The binder, an antibody Fv, covers a largely helical surface of a DUF2007 domain-containing protein from Bacillota. The site combines a hydrophobic patch, a scattering of charged side chains and the target's C-terminal tail.

Target sequence: MNYCENCYHLTNQERCPYCHSAALREVHDDDYCFLITQSAIWCEAIKETLEQHHIVYECIQEMGSGLSLKVGPYLENYHFYVPYHQYAQAQELMKRFEDSQ

Starting design: VH: EVQLQESGPSLVKPSQTLSLTCSVTGDSVTSGSGSWIRKFPGNKLEYMGYISSGGSTYYHPSLKSRISITRDTSKNQYYLQLNSVTTEDTATYYCARSLLKYWGQGTSVTVSS VL: DIVLTQSPATLSVTPGDSVSLSCRASQSVSDLLHWYQQKSHESPRLLIKYASTLESGIPSRFSGSGSGTDFTLSINSVETEDFGMYFCQQLLSLPLTFGGGTKLEIK

Computed backbone of the complex, before any changes:
């Protein structure tokens, strides 16, 4: 399993399919991996879910691109990252939020 | 524990602007998303929109042209402004936090001549 | 918008009866469905989160089940304080939407 050092996604490919970077290496247990992006309204529910299962996480708020014409909730996304050794458990828990929009 | 309390006029004339305040205690308006919900006569609930912890807003598409949700972080308050009201805007208005876990007591608003 | 249809509109029961309330979604909402109680002149009170998780402080006679499109709120041995309105609400997509409610009233 490869780890993209540019966007923190996991992949088995030689280039990151998400950001196209070639900066890939083997993932380590303590690497913070991208988990899910969600809008502000679901952020507290995701935090509660992860904390309830004792999963360590980072949550980073991103406003949309400066070149984007998005307004309101579509400009404010929250990105969650978890250590690789908790990634599989966290991913299973996030299934309920995958299609939330 | 978060507590919310709505305040504002109970009677508004058609075509005027409805302005409501939600006073928050026990947590900061910058620590989560604040939502507005209304309940029409006949018990129909409508989600109106929110303002996020970072200040970005979402509005229900049917209200988008006439709704504004804002906040004052120093007073720890949310505000709802609904322009050009009609009798169809007669409802009980609620503010809420934490994905609608915590609700205010609601404030009844009648739109009538 | 995701439409939630609650049935029946009204349930008339005697305290001690056990009841089930239905909520059906126009599309799958996974388990992203909450149940609320609203008594006269009160704000909504969260009972069940994520279809089946009992909220802290809610009596164990309340339970929720279902996933996808069909959901049930059950009250085992209704007590006098349980009379009022019950609403389901989906959390899959904005706008968040509510069911039309079920009124639980004394027979």

Numbering runs sequentially along each chain rather than following an antibody scheme. Every structure and every change in binding described here is computed from modelled interfaces, and none is measured.

At the start, the heavy chain meets target A40 and I41 and hydrogen-bonds to target E76 and Y78. The light chain covers target R96 and F97, forms salt bridges with target R96 and E48, and runs its CDR-L3 along target W42 and the tail from D99 to Q101. Each mutant is compared with the baseline, the best design up to that point, which is initially the starting design.

Introduce light L32->H and what you get is a predicted decline in binding. The leucine, in CDR-L1, rests against target R96 and F97, whereas the histidine mutant cannot be placed reliably on the target. A polar ring may be a poor substitute for an aliphatic side chain beside the phenylalanine and the arginine's hydrocarbon stem.

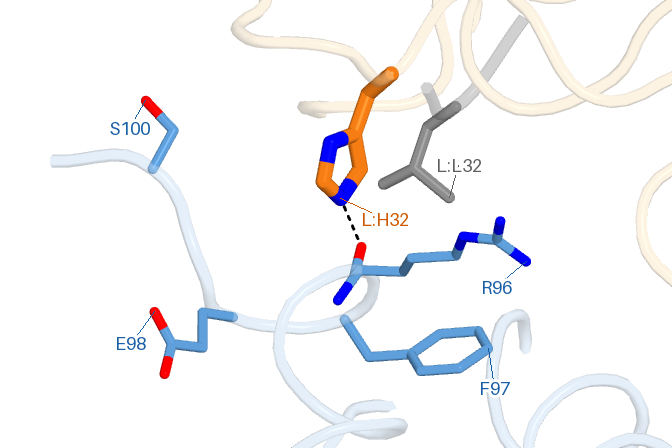
Light L32->H beside target R96, F97, E98 and S100, with the old side chain in gray, the new one in orange and target residues in blue. Dashes in these pictures mark polar contacts in a single prediction; a bond that most other predictions lack is treated as absent in the text.

Should light L32->F be made, recognition of the target is expected to deteriorate. The leucine's contacts with target R96 and F97 again give way to an uncertain binding arrangement. Phenylalanine is amply hydrophobic, so its failure alongside histidine suggests that shape matters here and that a flat ring fits badly.

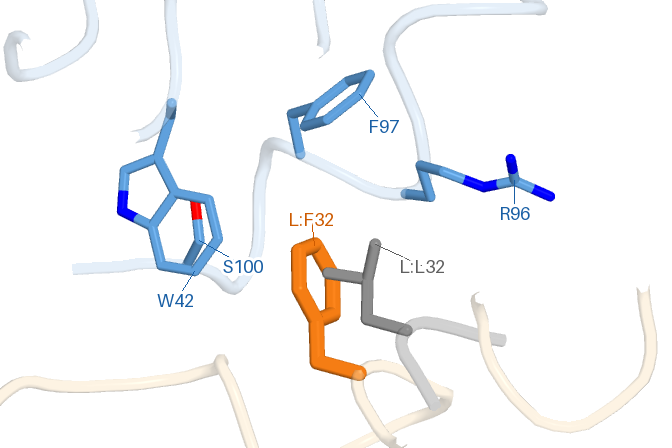
Light L32->F with target W42, R96, F97 and S100.

In the heavy S98->N + light L32->F variant, the modelled bond with the target is weaker than in the baseline. Heavy S98, in CDR-H3, only grazes target E44, and the mutant has no dependable pose from which to read new contacts. The phenylalanine is already unfavorable alone, so all that can be said of the asparagine is that it does not rescue it.

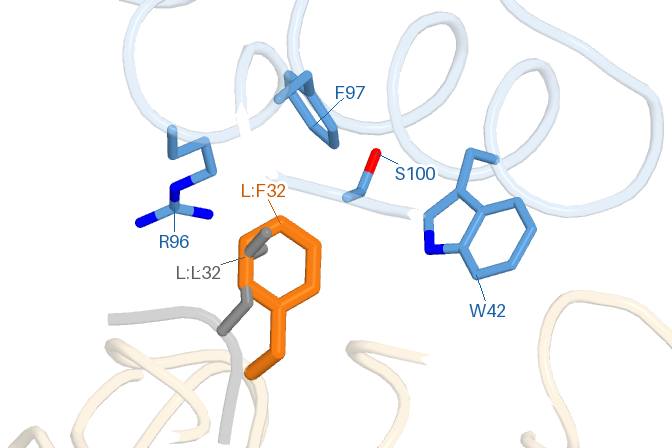
Light L32->F in the double mutant, with target W42, R96, F97 and S100.

Should the binder carry light D31->L + light L32->I, its predicted affinity falls steeply. Light D31 lies against target R96 and forms a salt bridge with it, which leucine cannot do, while isoleucine moves the branch point of the neighboring side chain. The resulting complex is poorly defined. Loss of the charge pair is a plausible cause, though the two replacements cannot be separated.

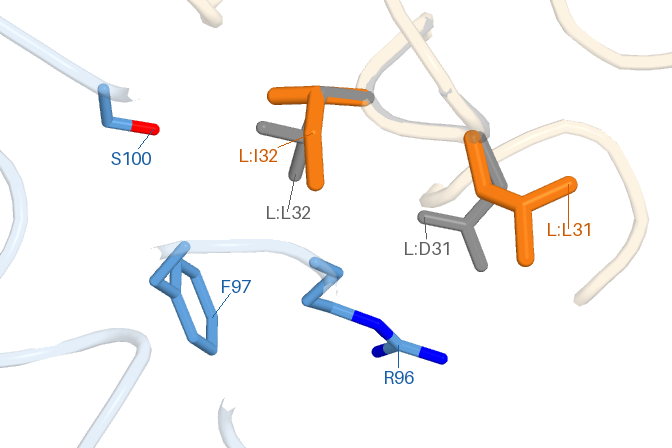
Light D31->L + light L32->I laid onto the earlier design's pose, with target R96, F97 and S100.

Computed binding by the heavy S33->Y variant trails that of the baseline by a wide margin. The serine, in CDR-H1, sits at the edge of contact with target A40, I41 and E44. With tyrosine, no convincing placement emerges. The serine's light touch probably does not mean there is room for a large ring against this helix.

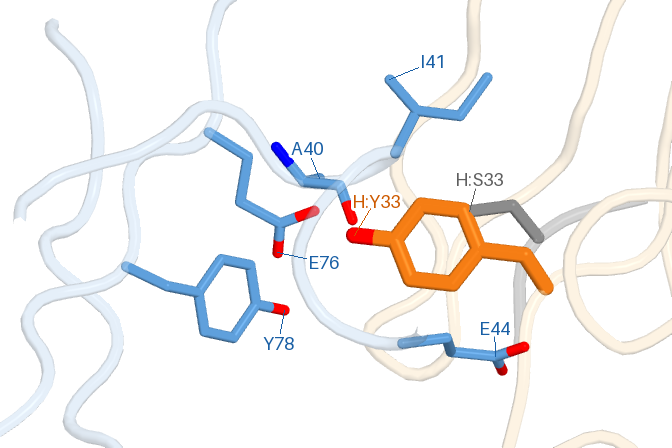
Heavy S33->Y with target A40, I41, E44, E76 and Y78.

For the binder carrying heavy S98->D + heavy L100->Y, association with the target is predicted to be disfavored relative to the baseline. Heavy S98 skims target E44, heavy L100 has no persistent target contact, and the mutant's position is uncertain. An aspartate could repel the glutamate, or the tyrosine could disturb CDR-H3, but neither is tested alone.

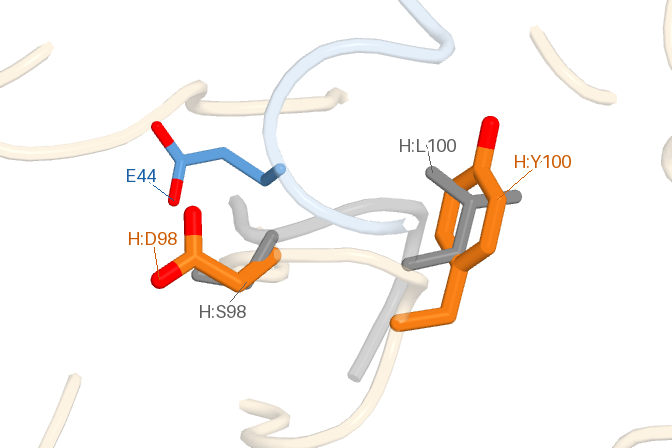
Heavy S98->D + heavy L100->Y with target E44.

Introduce heavy L99->D and the result is a large decline in predicted binding. This CDR-H3 leucine lies against target I41, and the aspartate mutant settles into no reliable pose. The replacement probably costs twice over, removing a hydrophobic contact and bringing negative charge close to target E44. None of the replacements so far is kept.

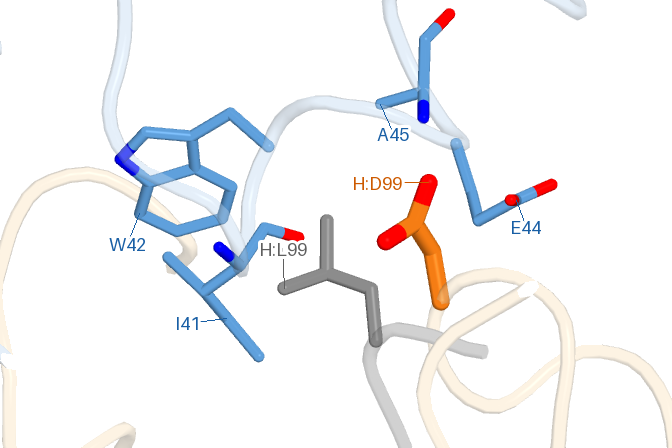
Heavy L99->D with target I41, W42, E44 and A45.

Should light L92->H be made, recognition of the target is predicted to improve. Like the leucine, the histidine lies against target D99 and hydrogen-bonds through its backbone to target S100, although the backbone pairing with target Q101 drops out. Elsewhere, light S30 gains a hydrogen bond to the backbone of target R96, and heavy L99 shifts from target I41 to E44. A polar ring plausibly suits the acidic tail better than leucine does, but the gain may also come from this wider resettling. The mutant becomes the baseline.

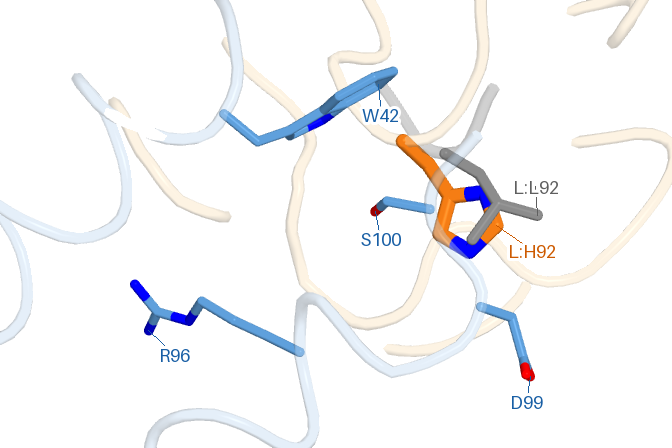
Light L92->H with target W42, R96, D99 and S100.

In the heavy S33->T + light S93->G variant, the computed bond with the target is stronger than in the baseline. By this stage heavy S33 hydrogen-bonds to target E44 through both backbone and side chain, and threonine preserves that pattern while adding only a methyl group. Light G93, like the serine before it, just brushes target W42 and Q101. Heavy L99 regains target I41, and light Y50 loses touch with target A45. These contacts do not clearly explain the gain or assign it to either replacement. Both are carried forward.

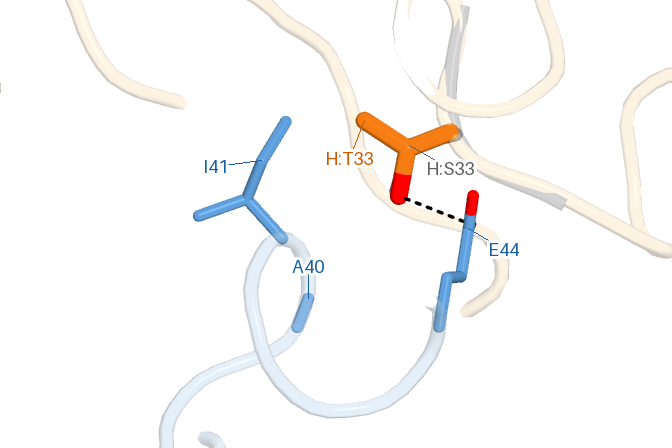
Heavy S33->T with target A40, I41 and E44.

Should the binder carry heavy T57->K + light Y50->F, its affinity for the target is expected to fall. Light Y50, in CDR-L2, hydrogen-bonds to target E48 and lies against both E48 and R96. Phenylalanine keeps the packing and adds target A45, but lacks the hydroxyl for that bond. Heavy T57 has no lasting contact, and lysine makes only glancing ones with target V71, G72 and P73. New hydrogen bonds from heavy S53 to target Y78 and from heavy G54 to target E76 do not compensate. The missing hydroxyl is a reasonable suspect, though the lysine may contribute.

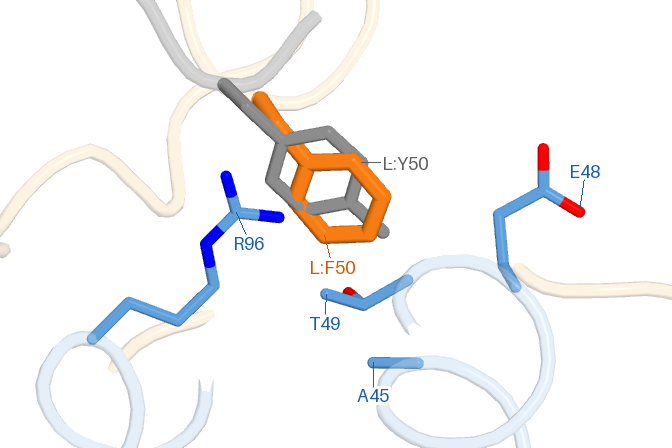
Light Y50->F with target A45, E48, T49 and R96.

Modelled binding by the light S30->T variant surpasses that of the baseline. Both side chains lie against target R96 and hydrogen-bond to its backbone. Meanwhile light H92 gains a hydrogen bond to the backbone of target E98 and gives up a backbone pairing with target Q101, which had reappeared in the baseline. Threonine's branching may steady CDR-L1 while retaining the useful hydroxyl. This mutant is the new baseline.

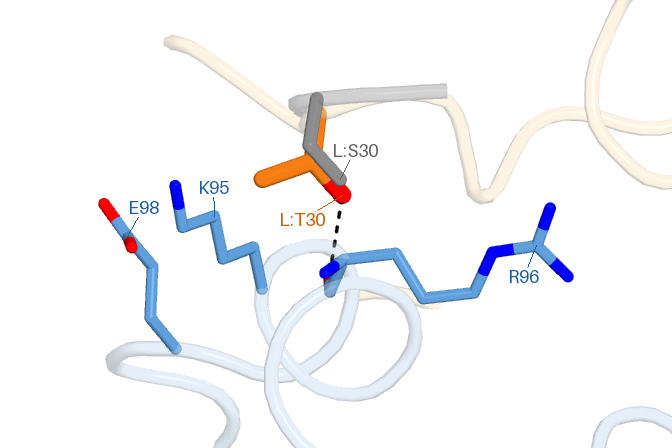
Light S30->T with target K95, R96 and E98.

For the binder carrying light Y50->A, predicted association is strongly disfavored relative to the baseline. Alanine can supply neither the hydrogen bond to target E48 nor the ring that lies against E48 and R96, and the complex loses its definition. The drop is larger than in the mutant containing phenylalanine here, which suggests that the ring itself does substantial work.

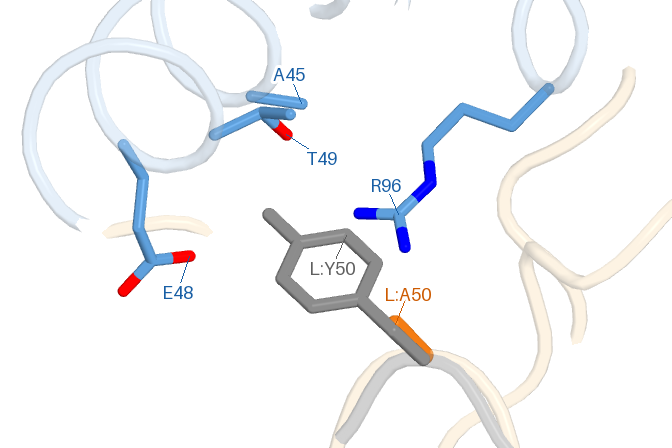
Light Y50->A laid onto the earlier design's pose, with target A45, E48, T49 and R96.

Introduce light L94->Y and what you get is a decline in computed binding. The CDR-L3 leucine sits against target W42 and pairs backbone to backbone with target Q101. Tyrosine keeps both interactions and extends its packing to target I41 and Q101, but heavy S56 loses its hydrogen bond to target E76. The larger ring may nudge the target away from CDR-H2, so touching more of the surface need not mean a better fit. The leucine stays.

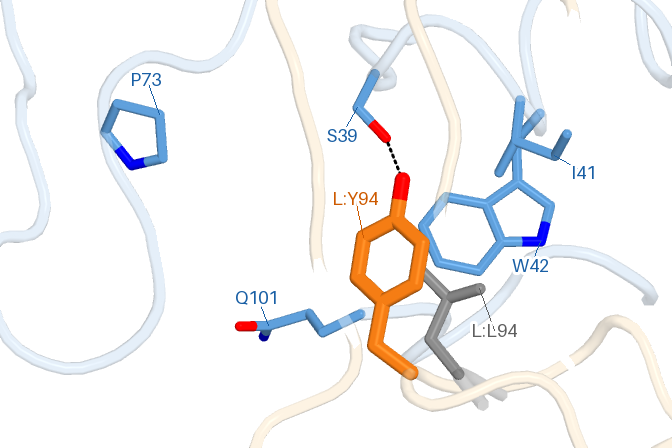
Light L94->Y with target S39, I41, W42, P73 and Q101.

Should heavy L99->S + light H92->I be made, modelled recognition of the target deteriorates. Heavy L99 now lies against target E44 and A45, and serine trades that packing for a backbone hydrogen bond to E44. Isoleucine at light 92 contacts target D99 and S100 and restores the backbone pairing with Q101, but loses the histidine's hydrogen bonds to E98 and S100. Heavy S98 gains a backbone bond to target E44 as heavy T33 loses its side-chain bond there, and light L94 and L96 reach target I41. Either replacement could account for the decline, which fits the earlier preferences for leucine at heavy 99 and histidine at light 92.

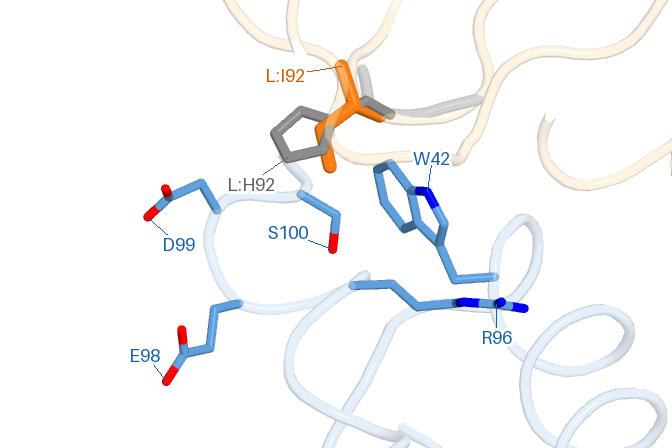
Light H92->I with target W42, R96, E98, D99 and S100.

In the light D31->Y variant, the predicted bond with the target is far weaker than in the baseline. Tyrosine cannot reproduce the aspartate's salt bridge with target R96, and the mutant has no trustworthy placement. Made alone, this replacement shows that position 31 is sensitive in its own right, probably because of the charge pair, although added bulk may also hurt.

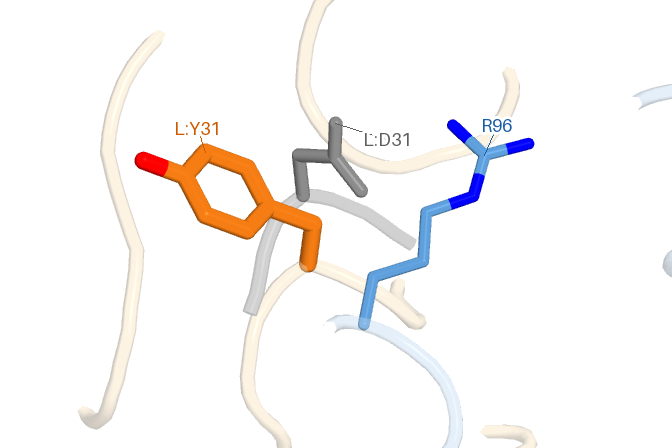
Light D31->Y with target R96.

Should the binder carry light D31->V + light L32->W, its expected affinity falls sharply. Valine removes the charge facing target R96, tryptophan puts a large ring where leucine meets R96 and F97, and the binding arrangement is unresolved. Their shares are unknown, but every mutant lacking light D31 fares much worse, whatever the size of the substitute, which points toward the lost charge.

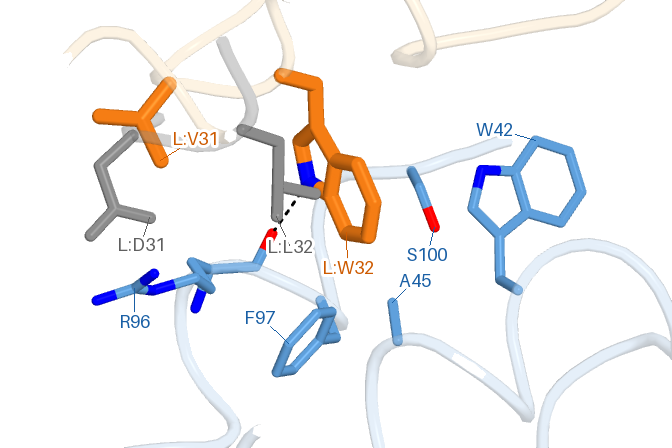
Light D31->V + light L32->W with target W42, A45, R96, F97 and S100.

The best design overall carries heavy S33->T + light S30->T + light L92->H + light S93->G. It is predicted to bind far better than the starting design, and its modelled interface is moderately confident.

Final design: VH: EVQLQESGPSLVKPSQTLSLTCSVTGDSVTSGTGSWIRKFPGNKLEYMGYISSGGSTYYHPSLKSRISITRDTSKNQYYLQLNSVTTEDTATYYCARSLLKYWGQGTSVTVSS VL: DIVLTQSPATLSVTPGDSVSLSCRASQSVTDLLHWYQQKSHESPRLLIKYASTLESGIPSRFSGSGSGTDFTLSINSVETEDFGMYFCQQLHGLPLTFGGGTKLEIK

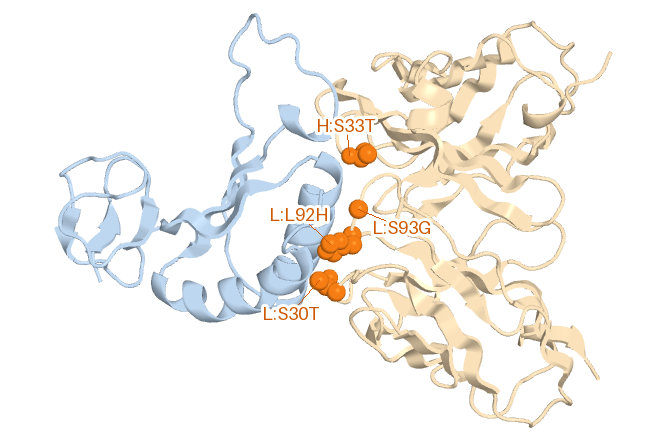
The whole final complex, with the target in pale blue, the binder in pale orange and the side chains that differ from the start as orange spheres.

The predictions favor a binder that closely surrounds target R96, with aspartate at light 31 for its charge, leucine at light 32 against R96 and F97, and threonine at light 30 for its backbone. Tyrosine is preferred at light 50, where it spans target R96 and E48, alongside the untested salt bridge from light K49 to E48. The target's tail favors histidine at light 92, and target W42 is better served by leucine than tyrosine at light 94. On the helix bearing target I41, E44 and A45, the preferred partners are leucine at heavy 99 and a small hydroxyl side chain at heavy 33, where threonine is supported only together with glycine at light 93. The hydrogen bonds from heavy S52 and S56 to target E76 also look worth preserving.

The predictions argue against removing the charge at light 31, stripping the ring from light 50, placing an acid at heavy 99, or introducing aromatic rings at light 32, light 94 or heavy 33. On this surface, the modelled gains come from modest replacements that keep most existing interactions in place.